# Reading a nanobody interface on uroporphyrin-III methyltransferase

The surface this nanobody covers on Alicyclobacillus uroporphyrin-III methyltransferase is a mix of helices, loop and a little strand. It presents acidic side chains, lysines, and hydrophobic patches of tryptophan, methionine and phenylalanine.

Target sequence: MTISIKRIYTPIDKTDGFRVLVDRLWPRGISKDNARLDMWAKELAPSTELRTWFHANTNEFAQFRERYRAELLSSEEARETMHQLERMAAAGPVTLLYSSRFEPENNASVLAELIQEKTFEPPCDDV

Starting nanobody: EVQLVESGGGVVQPGGSLRLSCVASRISLSRYQNAWYRQTPGNQRDWLATIYIVGYTTYADSVKGRFTVSRDNAKNTVYLQMNSLRPEDTALYYCRDTFNDYWGQGTLVTVSS

Backbone model:
């Protein structure tokens, strides 16, 4: 399973595969045509409340990670989208796109980690 | 300027079927990402299904296997095919352009025995 993260401002590469924007707001300075998105998964972005809180508390990435994971796991829409991305990543490269300047401590890194853990499924599953 | 108009709601018996339509004006659905929601009085809107730009779909557990979202680009229309309807499916149904955050006015579906 290949899930990568990449700033949306980095040039598009053939190895990106399936391109998914995981921010809530459209990135400044990029046209929708030039972004070449396959999916805009706003349901996977941190809530506005959490994003605003983290911007005021940037030294608290551990708490951001915990709260963001909780948001994702509590949302049926988010869980179904993560399942779809997991299935896609089994078939080819998936790249999660974000606009933050902080590459290791950002929403996309947390999301990629969660999808790879496969811990977001309810206990009752048939696959 | 941009409008989403739902239609196709009505009264059906349990086990019946309906197809809802969402017609967009002033935008091309080929660059469009749409979701269906429903709402009962006193409750928040519940997400049902999403169709993404490249045609992939996701569904809420409560409707998997019964509802199907699809798109007809020639008609600039997104559909929600609803089969095996149950009384708990009674609600006001909305389509949403999730890319641009536009909502329709809703179409009422009543499933009564």
């Amino acid at each position: 399973m290949t899930i990568s993260i990449k700033r949306i401002y980095t040039p598009i590469d053939k190895t990106d595969g399936f391109r998914v924007l995981v921010d809530r707001l459209w990135p400044r300075g990029i046209s929708k045509d030039n972004a070449r998105l396959d999916m805009w998964a706003k349901e996977l972005a941190p809530s506005t409340e959490l994003r605003t809180w983290f911007h005021a508390n940037t030294n608290e990435f551990a708490q951001f990670r915990e709260r963001y994971r909780a948001e994702l796991l509590s949302s049926e829409e988010a869980r179904e989208t993560m399942h779809q991305l997991e299935r896609m990543a089994a078939a080819g490269p998936v790249t999660l796109l974000y606009s933050s300047r902080f590459e290791p401590e950002n929403n996309a890194s947390v999301l990629a980690e969660l999808i790879q853990e496969k811990t977001f499924e309810p206990p009752c599953d048939d696959v | 300027e941009v409008q989403l108009v739902e239609s196709g709601g009505g009264v059906v018996q349990p086990g019946g079927s309906l197809r809802l339509s969402c017609v967009a004006s002033r935008i091309s659905l080929s660059r469009y990402q749409n979701a269906w929601y429903r709402q009962t009085p006193g409750n928040q809107r519940d997400w049902l299904a999403t169709i993404y730009i490249v045609g992939y779909t996701t569904y809420a557990d409560s409707v998997k296997g019964r509802f199907t979202v699809s798109r007809d680009n020639a008609k600039n229309t997104v559909y929600l095919q609803m089969n095996s309807l149950r009384p708990e499916d009674t609600a006001l149904y909305y389509c949403r352009d999730t890319f641009n955050d536009y909502w329709g006015q809703g179409t009422l579906v009543t499933v009564s025995s």

All structures here are predicted, and every verdict on binding is computed from them rather than measured. Residues are numbered sequentially along each chain, without an antibody numbering scheme. Each variant is made from the best design so far and compared with it. Swaps are always in the binder, whose three binding loops are CDR1, CDR2 and CDR3.

## 1. What does Tyr56Trp do in CDR2?

Result: Tyr56Trp ranks lower. Tyrosine lies against the target's Phe18 and Met88, while tryptophan keeps Met88 but trades Phe18 for Gln84. The larger ring may fit this hydrophobic patch less well.

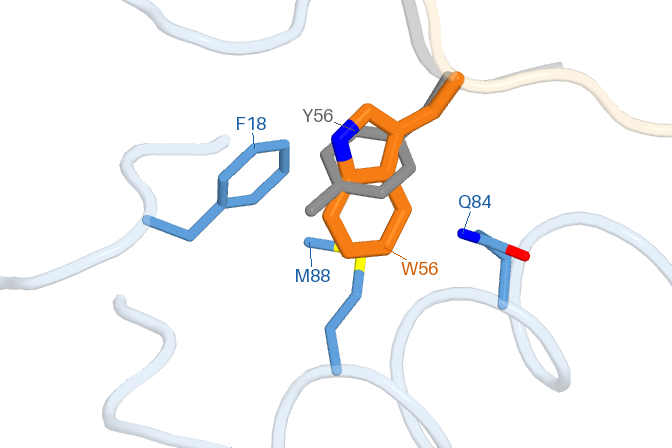
Tyr56Trp near target Phe18, Gln84 and Met88, with the old side chain gray, the new one orange and target residues blue. Dashes in these pictures mark polar contacts in a single prediction; the text counts only contacts that most of the models share.

## 2. How does Tyr52Lys fare?

Result: Tyr52Lys comes out far behind in the prediction, with no reliable pose. In CDR2, Tyr52 rests on the target's Met39 and hydrogen-bonds to its Glu43 and Thr81. Lysine could in principle pair with the glutamate, but a flexible chain is probably a poor substitute for a rigid ring with a polar tip.

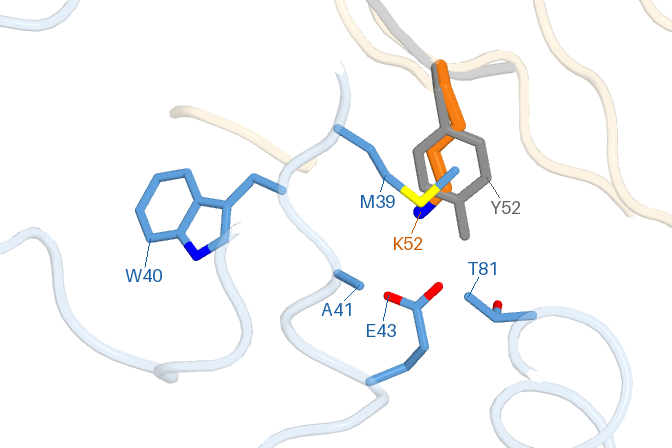
Tyr52Lys overlaid on the earlier pose, with target Met39, Trp40, Ala41, Glu43 and Thr81.

## 3. What happens with Gln33Val + Ile53Tyr?

Result: Predicted binding is much weaker, and the placement of the binder becomes uncertain. Gln33 in CDR1 sits against the target's Trp40 and hydrogen-bonds to its backbone, which valine's side chain cannot do. Ile53 in CDR2 only grazes the target's Leu37 and Asp38, where tyrosine might crowd in. Either swap could be responsible.

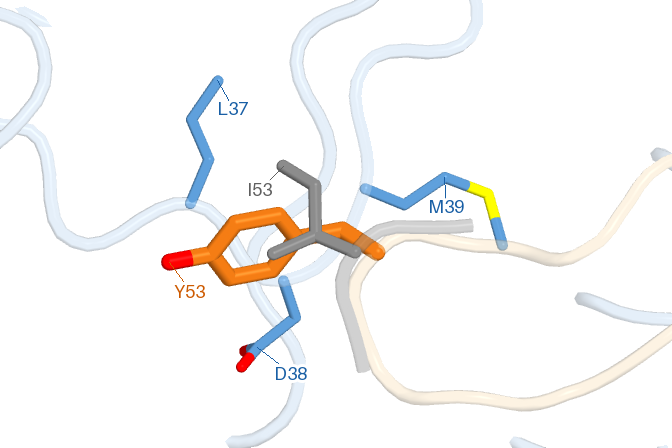
Ile53Tyr overlaid on the earlier pose, with target Leu37, Asp38 and Met39.

## 4. What about Phe99His in CDR3?

Result: Phe99His is a far poorer predicted binder and has no dependable pose. Phe99 nestles against the target's Trp26, Lys32 and Trp40, and its backbone hydrogen-bonds to Lys42. Histidine is also aromatic, but is probably too small and polar for these tryptophan neighbors.

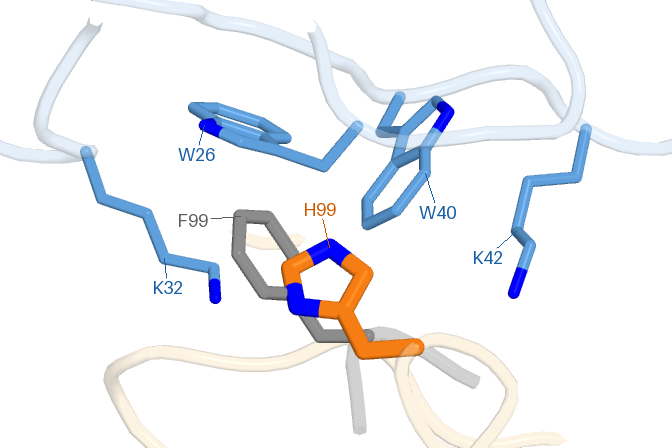
Phe99His with target Trp26, Lys32, Trp40 and Lys42.

## 5. Where does Tyr52Asp + Asn100Thr land?

Result: The pair ranks far lower. Asp52 gives up tyrosine's contacts and merely brushes the target's Gln84. In CDR3, Thr100 loses asparagine's hydrogen bond to target Lys32 and finds no stable partner. The binder shifts, pulling Val54 off the target's Phe18 and Tyr56 off its Met88. Repulsion between Asp52 and target Glu43 may contribute, though neither swap is tested alone.

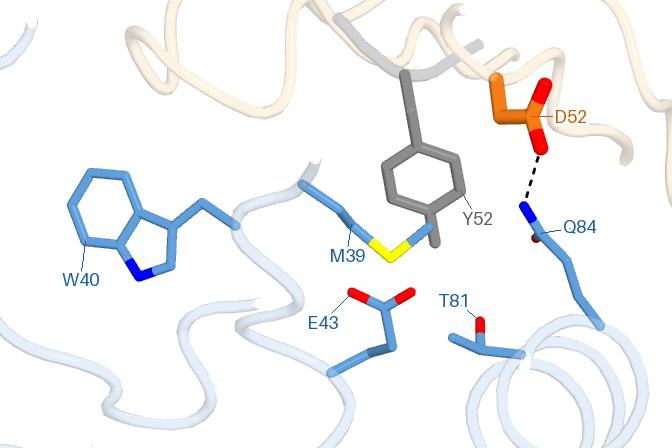
Tyr52Asp with target Met39, Trp40, Glu43, Thr81 and Gln84.

## 6. What comes of Val54Leu + Tyr59Ser?

Result: The prediction is essentially unchanged, and the starting design stays. In CDR2, Val54 touches the target's Phe18 and Asp38, whereas leucine keeps only Asp38. Position 59 skims target Glu80 as either tyrosine or serine. Unless the swaps offset each other, neither that ring nor valine's contact with Phe18 seems essential.

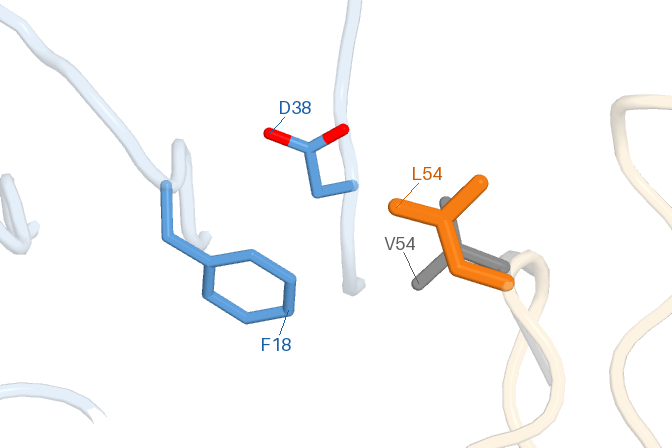
Val54Leu with target Phe18 and Asp38.

## 7. How does Thr58Asp + Tyr59Val compare?

Result: This variant falls far behind, and no convincing pose emerges. Thr58 in CDR2 leans on the target's Glu80, so aspartate would put one negative charge beside another. That is a plausible cause, since position 59 has little contact and has already tolerated serine, but valine could also play a part.

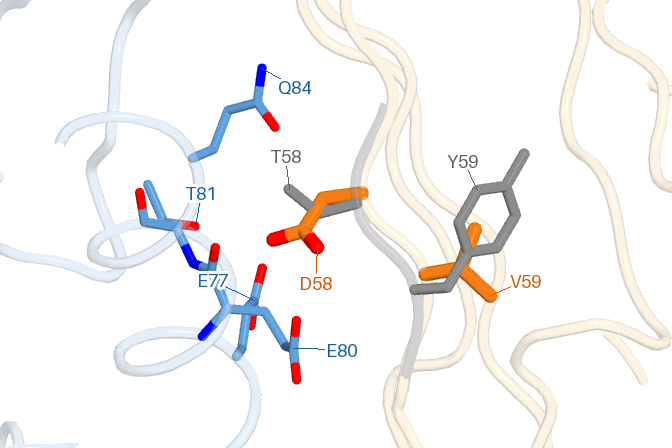
Thr58Asp + Tyr59Val overlaid on the earlier pose, with target Glu77, Glu80, Thr81 and Gln84.

## 8. What is the effect of Ile53Val + Thr58Ser?

Result: Predicted binding is far weaker. Each of these CDR2 swaps removes a methyl group. Val53 loses isoleucine's faint contact with target Leu37 and Asp38, and Ser58 only grazes target Glu80 and Gln84, where threonine sat firmly against Glu80. These modest changes do not fully explain so large a drop.

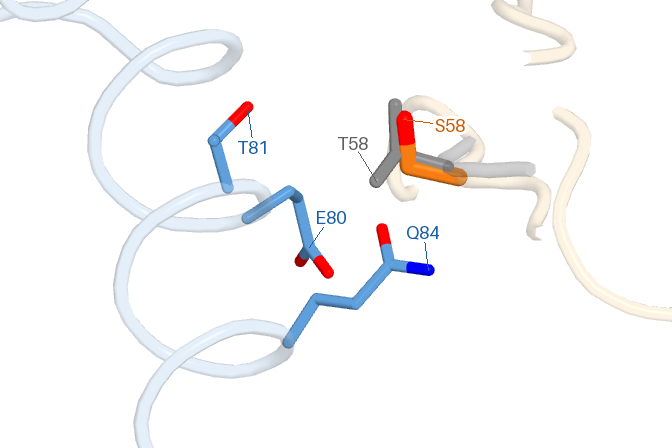
Thr58Ser with target Glu80, Thr81 and Gln84.

## 9. What does Val54Lys do?

Result: Val54Lys comes out ahead in the prediction and becomes the best design so far. Lysine lets go of the target's Phe18, but still lies along Asp38 and now forms a salt bridge with it. Giving that acid an opposite charge probably accounts for the gain.

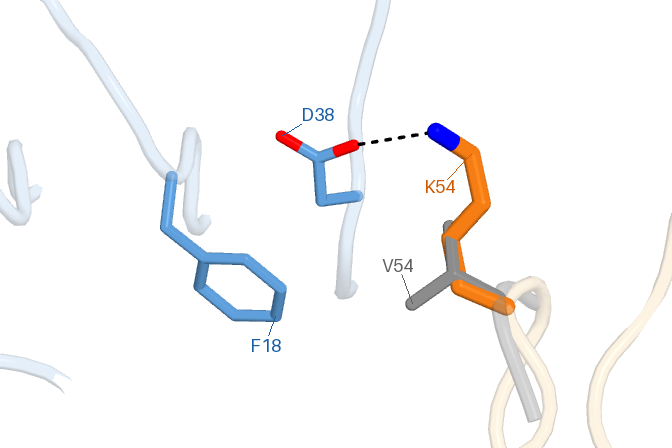
Val54Lys with target Phe18 and Asp38.

## 10. How does Tyr52Asn + Phe99Ser turn out?

Result: It ranks far lower, without a trustworthy pose. The swaps remove both the CDR2 ring on target Met39 and the CDR3 ring against target Trp26 and Trp40. Small polar side chains probably cannot fill either space, although their separate costs are unknown.

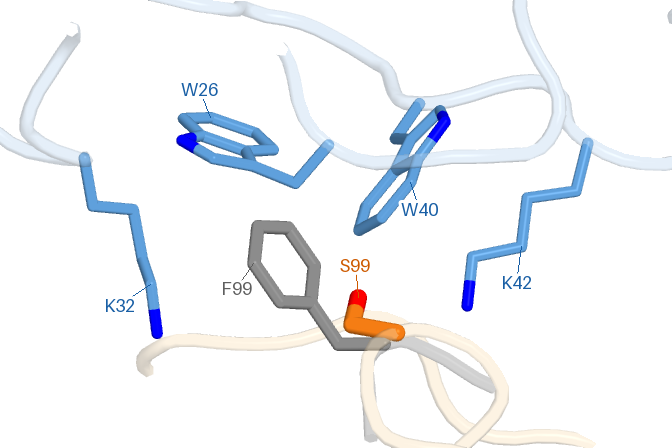
Phe99Ser overlaid on the earlier pose, with target Trp26, Lys32, Trp40 and Lys42.

## 11. What follows from Tyr52Asp + Tyr56His?

Result: The variant is a much poorer predicted binder, with no settled position on the target. Asp52 again puts an acid where tyrosine bonded to target Glu43, while His56 offers a more polar ring to target Phe18 and Met88. Earlier results cast suspicion on position 52, but histidine's share is unresolved.

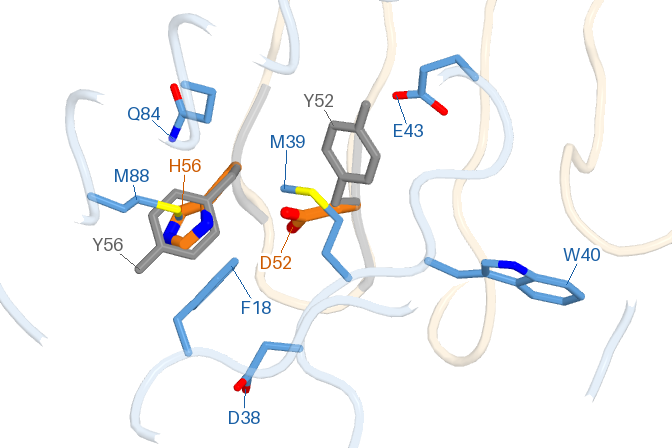
Tyr52Asp + Tyr56His overlaid on the earlier pose, with target Phe18, Asp38, Met39, Trp40, Glu43, Gln84 and Met88.

## 12. What changes with Lys54Gln?

Result: Predicted binding is weaker, so Lys54 stays. Glutamine still lies against the target's Asp38, but a neutral hydrogen bond replaces the salt bridge. This suggests that, for a long side chain here, positive charge helps.

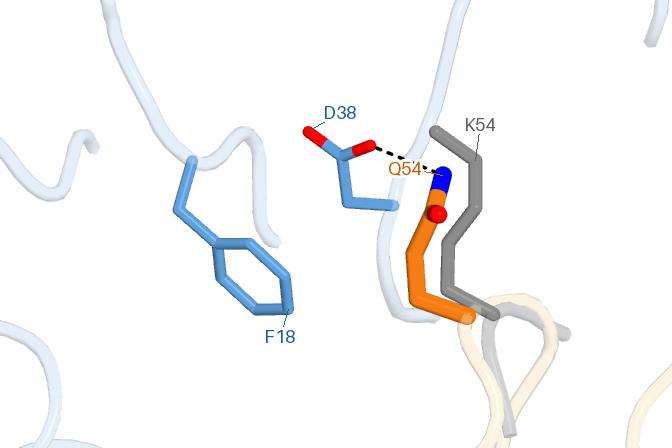
Lys54Gln with target Phe18 and Asp38.

## 13. Where does Tyr52Gln + Tyr56Trp rank?

Result: It ranks far below the best design so far. Gln52 still touches target Met39 but loses the hydrogen bonds to Glu43 and Thr81. Trp56 this time retains both target Phe18 and Met88.

Elsewhere, binder Thr50 gains a hydrogen bond to target Glu77, and Lys54 gains one to the backbone of target Leu37. However, binder Gln33, Thr58 and Asp101 lose their respective packing on Trp40, packing on Glu80 and salt bridge to Lys42. Tyr56Trp alone cost less in the starting design, which suggests that losing Tyr52 adds to the damage.

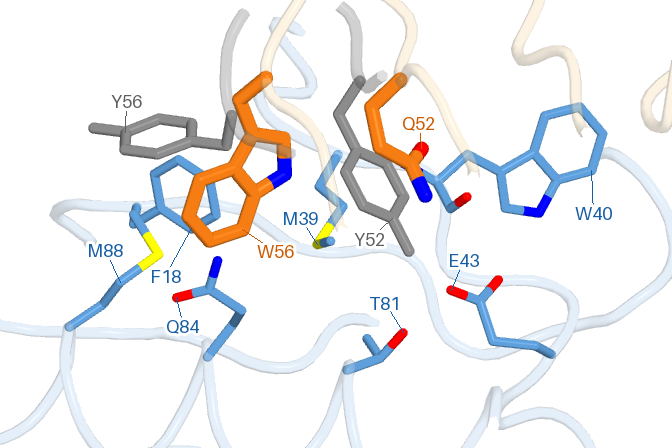
Tyr52Gln + Tyr56Trp with target Phe18, Met39, Trp40, Glu43, Thr81, Gln84 and Met88.

## 14. What does Thr98Ser do in CDR3?

Result: Thr98Ser comes out behind. The backbone hydrogen bond to target Lys42 survives, and binder Tyr32 even gains contact with target Lys32, so the contacts do not explain the loss. Threonine's branched side chain may help hold the loop in shape.

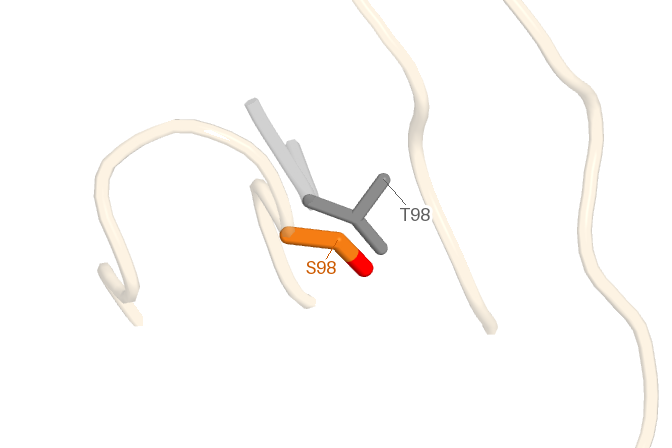
Thr98Ser, with no target residue close enough to be drawn.

## 15. What happens with Arg31His + Lys54Gly?

Result: The pair ranks higher and is carried forward. In CDR1, His31 replaces arginine's salt bridge to target Asp33 with a hydrogen bond, and also rests on target Lys32. Gly54 gives up lysine's salt bridge, but its backbone now hydrogen-bonds to the backbone of target Asp38.

Glycine may let CDR2 approach more closely, and histidine may suit a neighboring lysine better than positively charged arginine does. Neither swap can be credited alone.

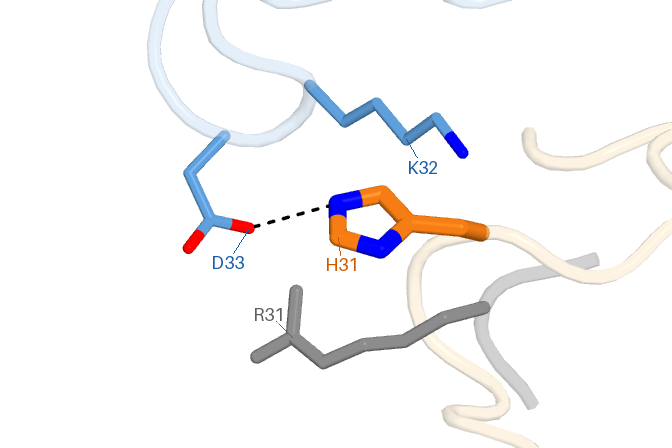
Arg31His with target Lys32 and Asp33.

## 16. How does Tyr56Val fare?

Result: Tyr56Val is a better predicted binder and is kept. Valine maintains tyrosine's contacts with target Phe18 and Met88 and adds Met39 and Gln84. Binder Ile53 now settles against target Leu37 and Asp38, and binder Ser30 hydrogen-bonds to target Asp33. A compact hydrophobic side chain seems to let the surfaces close up, consistent with bulky tryptophan ranking lower here.

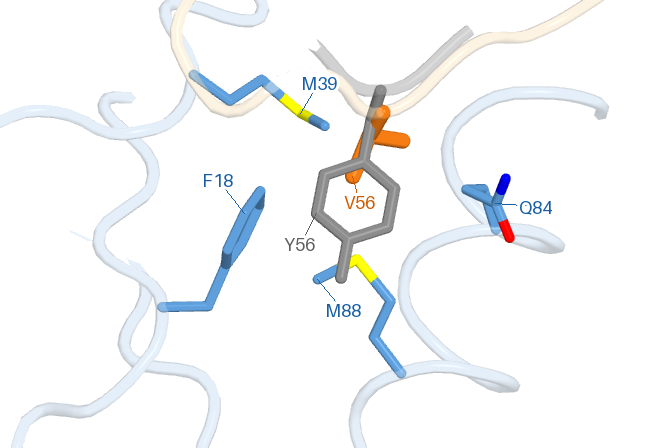
Tyr56Val with target Phe18, Met39, Gln84 and Met88.

## The final design

The overall best carries Arg31His + Val54Gly + Tyr56Val. It ranks far above the starting design, and its interface is predicted with confidence.

Final sequence: EVQLVESGGGVVQPGGSLRLSCVASRISLSHYQNAWYRQTPGNQRDWLATIYIGGVTTYADSVKGRFTVSRDNAKNTVYLQMNSLRPEDTALYYCRDTFNDYWGQGTLVTVSS

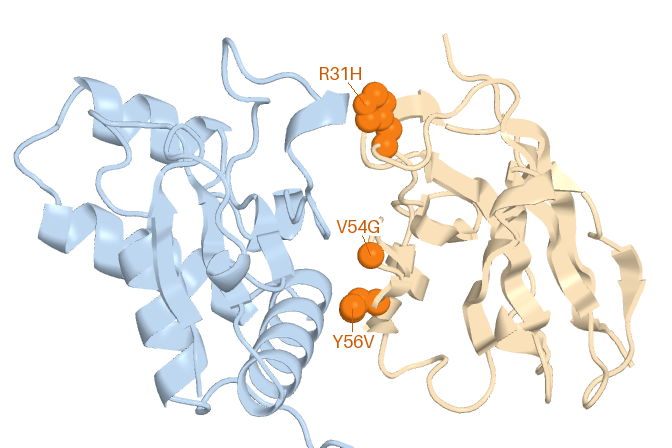
The final complex, with the target pale blue, the binder pale orange and side chains that differ from the start as orange spheres.

## What this target wants

The predictions favor aromatic anchors at binder positions 52 and 99: tyrosine to cover target Met39 while bonding to Glu43 and Thr81, and phenylalanine against target Trp26 and Trp40. Every variant replacing either ranks far lower.

Nearby, they favor compact, hydrophobic valine at 56. At 54, lysine paired with target Asp38 beats valine and glutamine, while glycine does better still when accompanied by His31. Thr98 is preferred to serine, and Gln33, Ile53 and Thr58 are worth keeping, though the evidence for those comes from paired swaps.

Other contacts persist untested. The binder's framework Trp47 lies on target Glu76, Glu77 and Glu80, its Lys64 pairs with Glu80, and its Asp101 pairs with target Lys42.

The predictions argue against polar replacements for the anchors, extra bulk at 56 and, more tentatively, new acids facing the target's Glu43 or Glu80.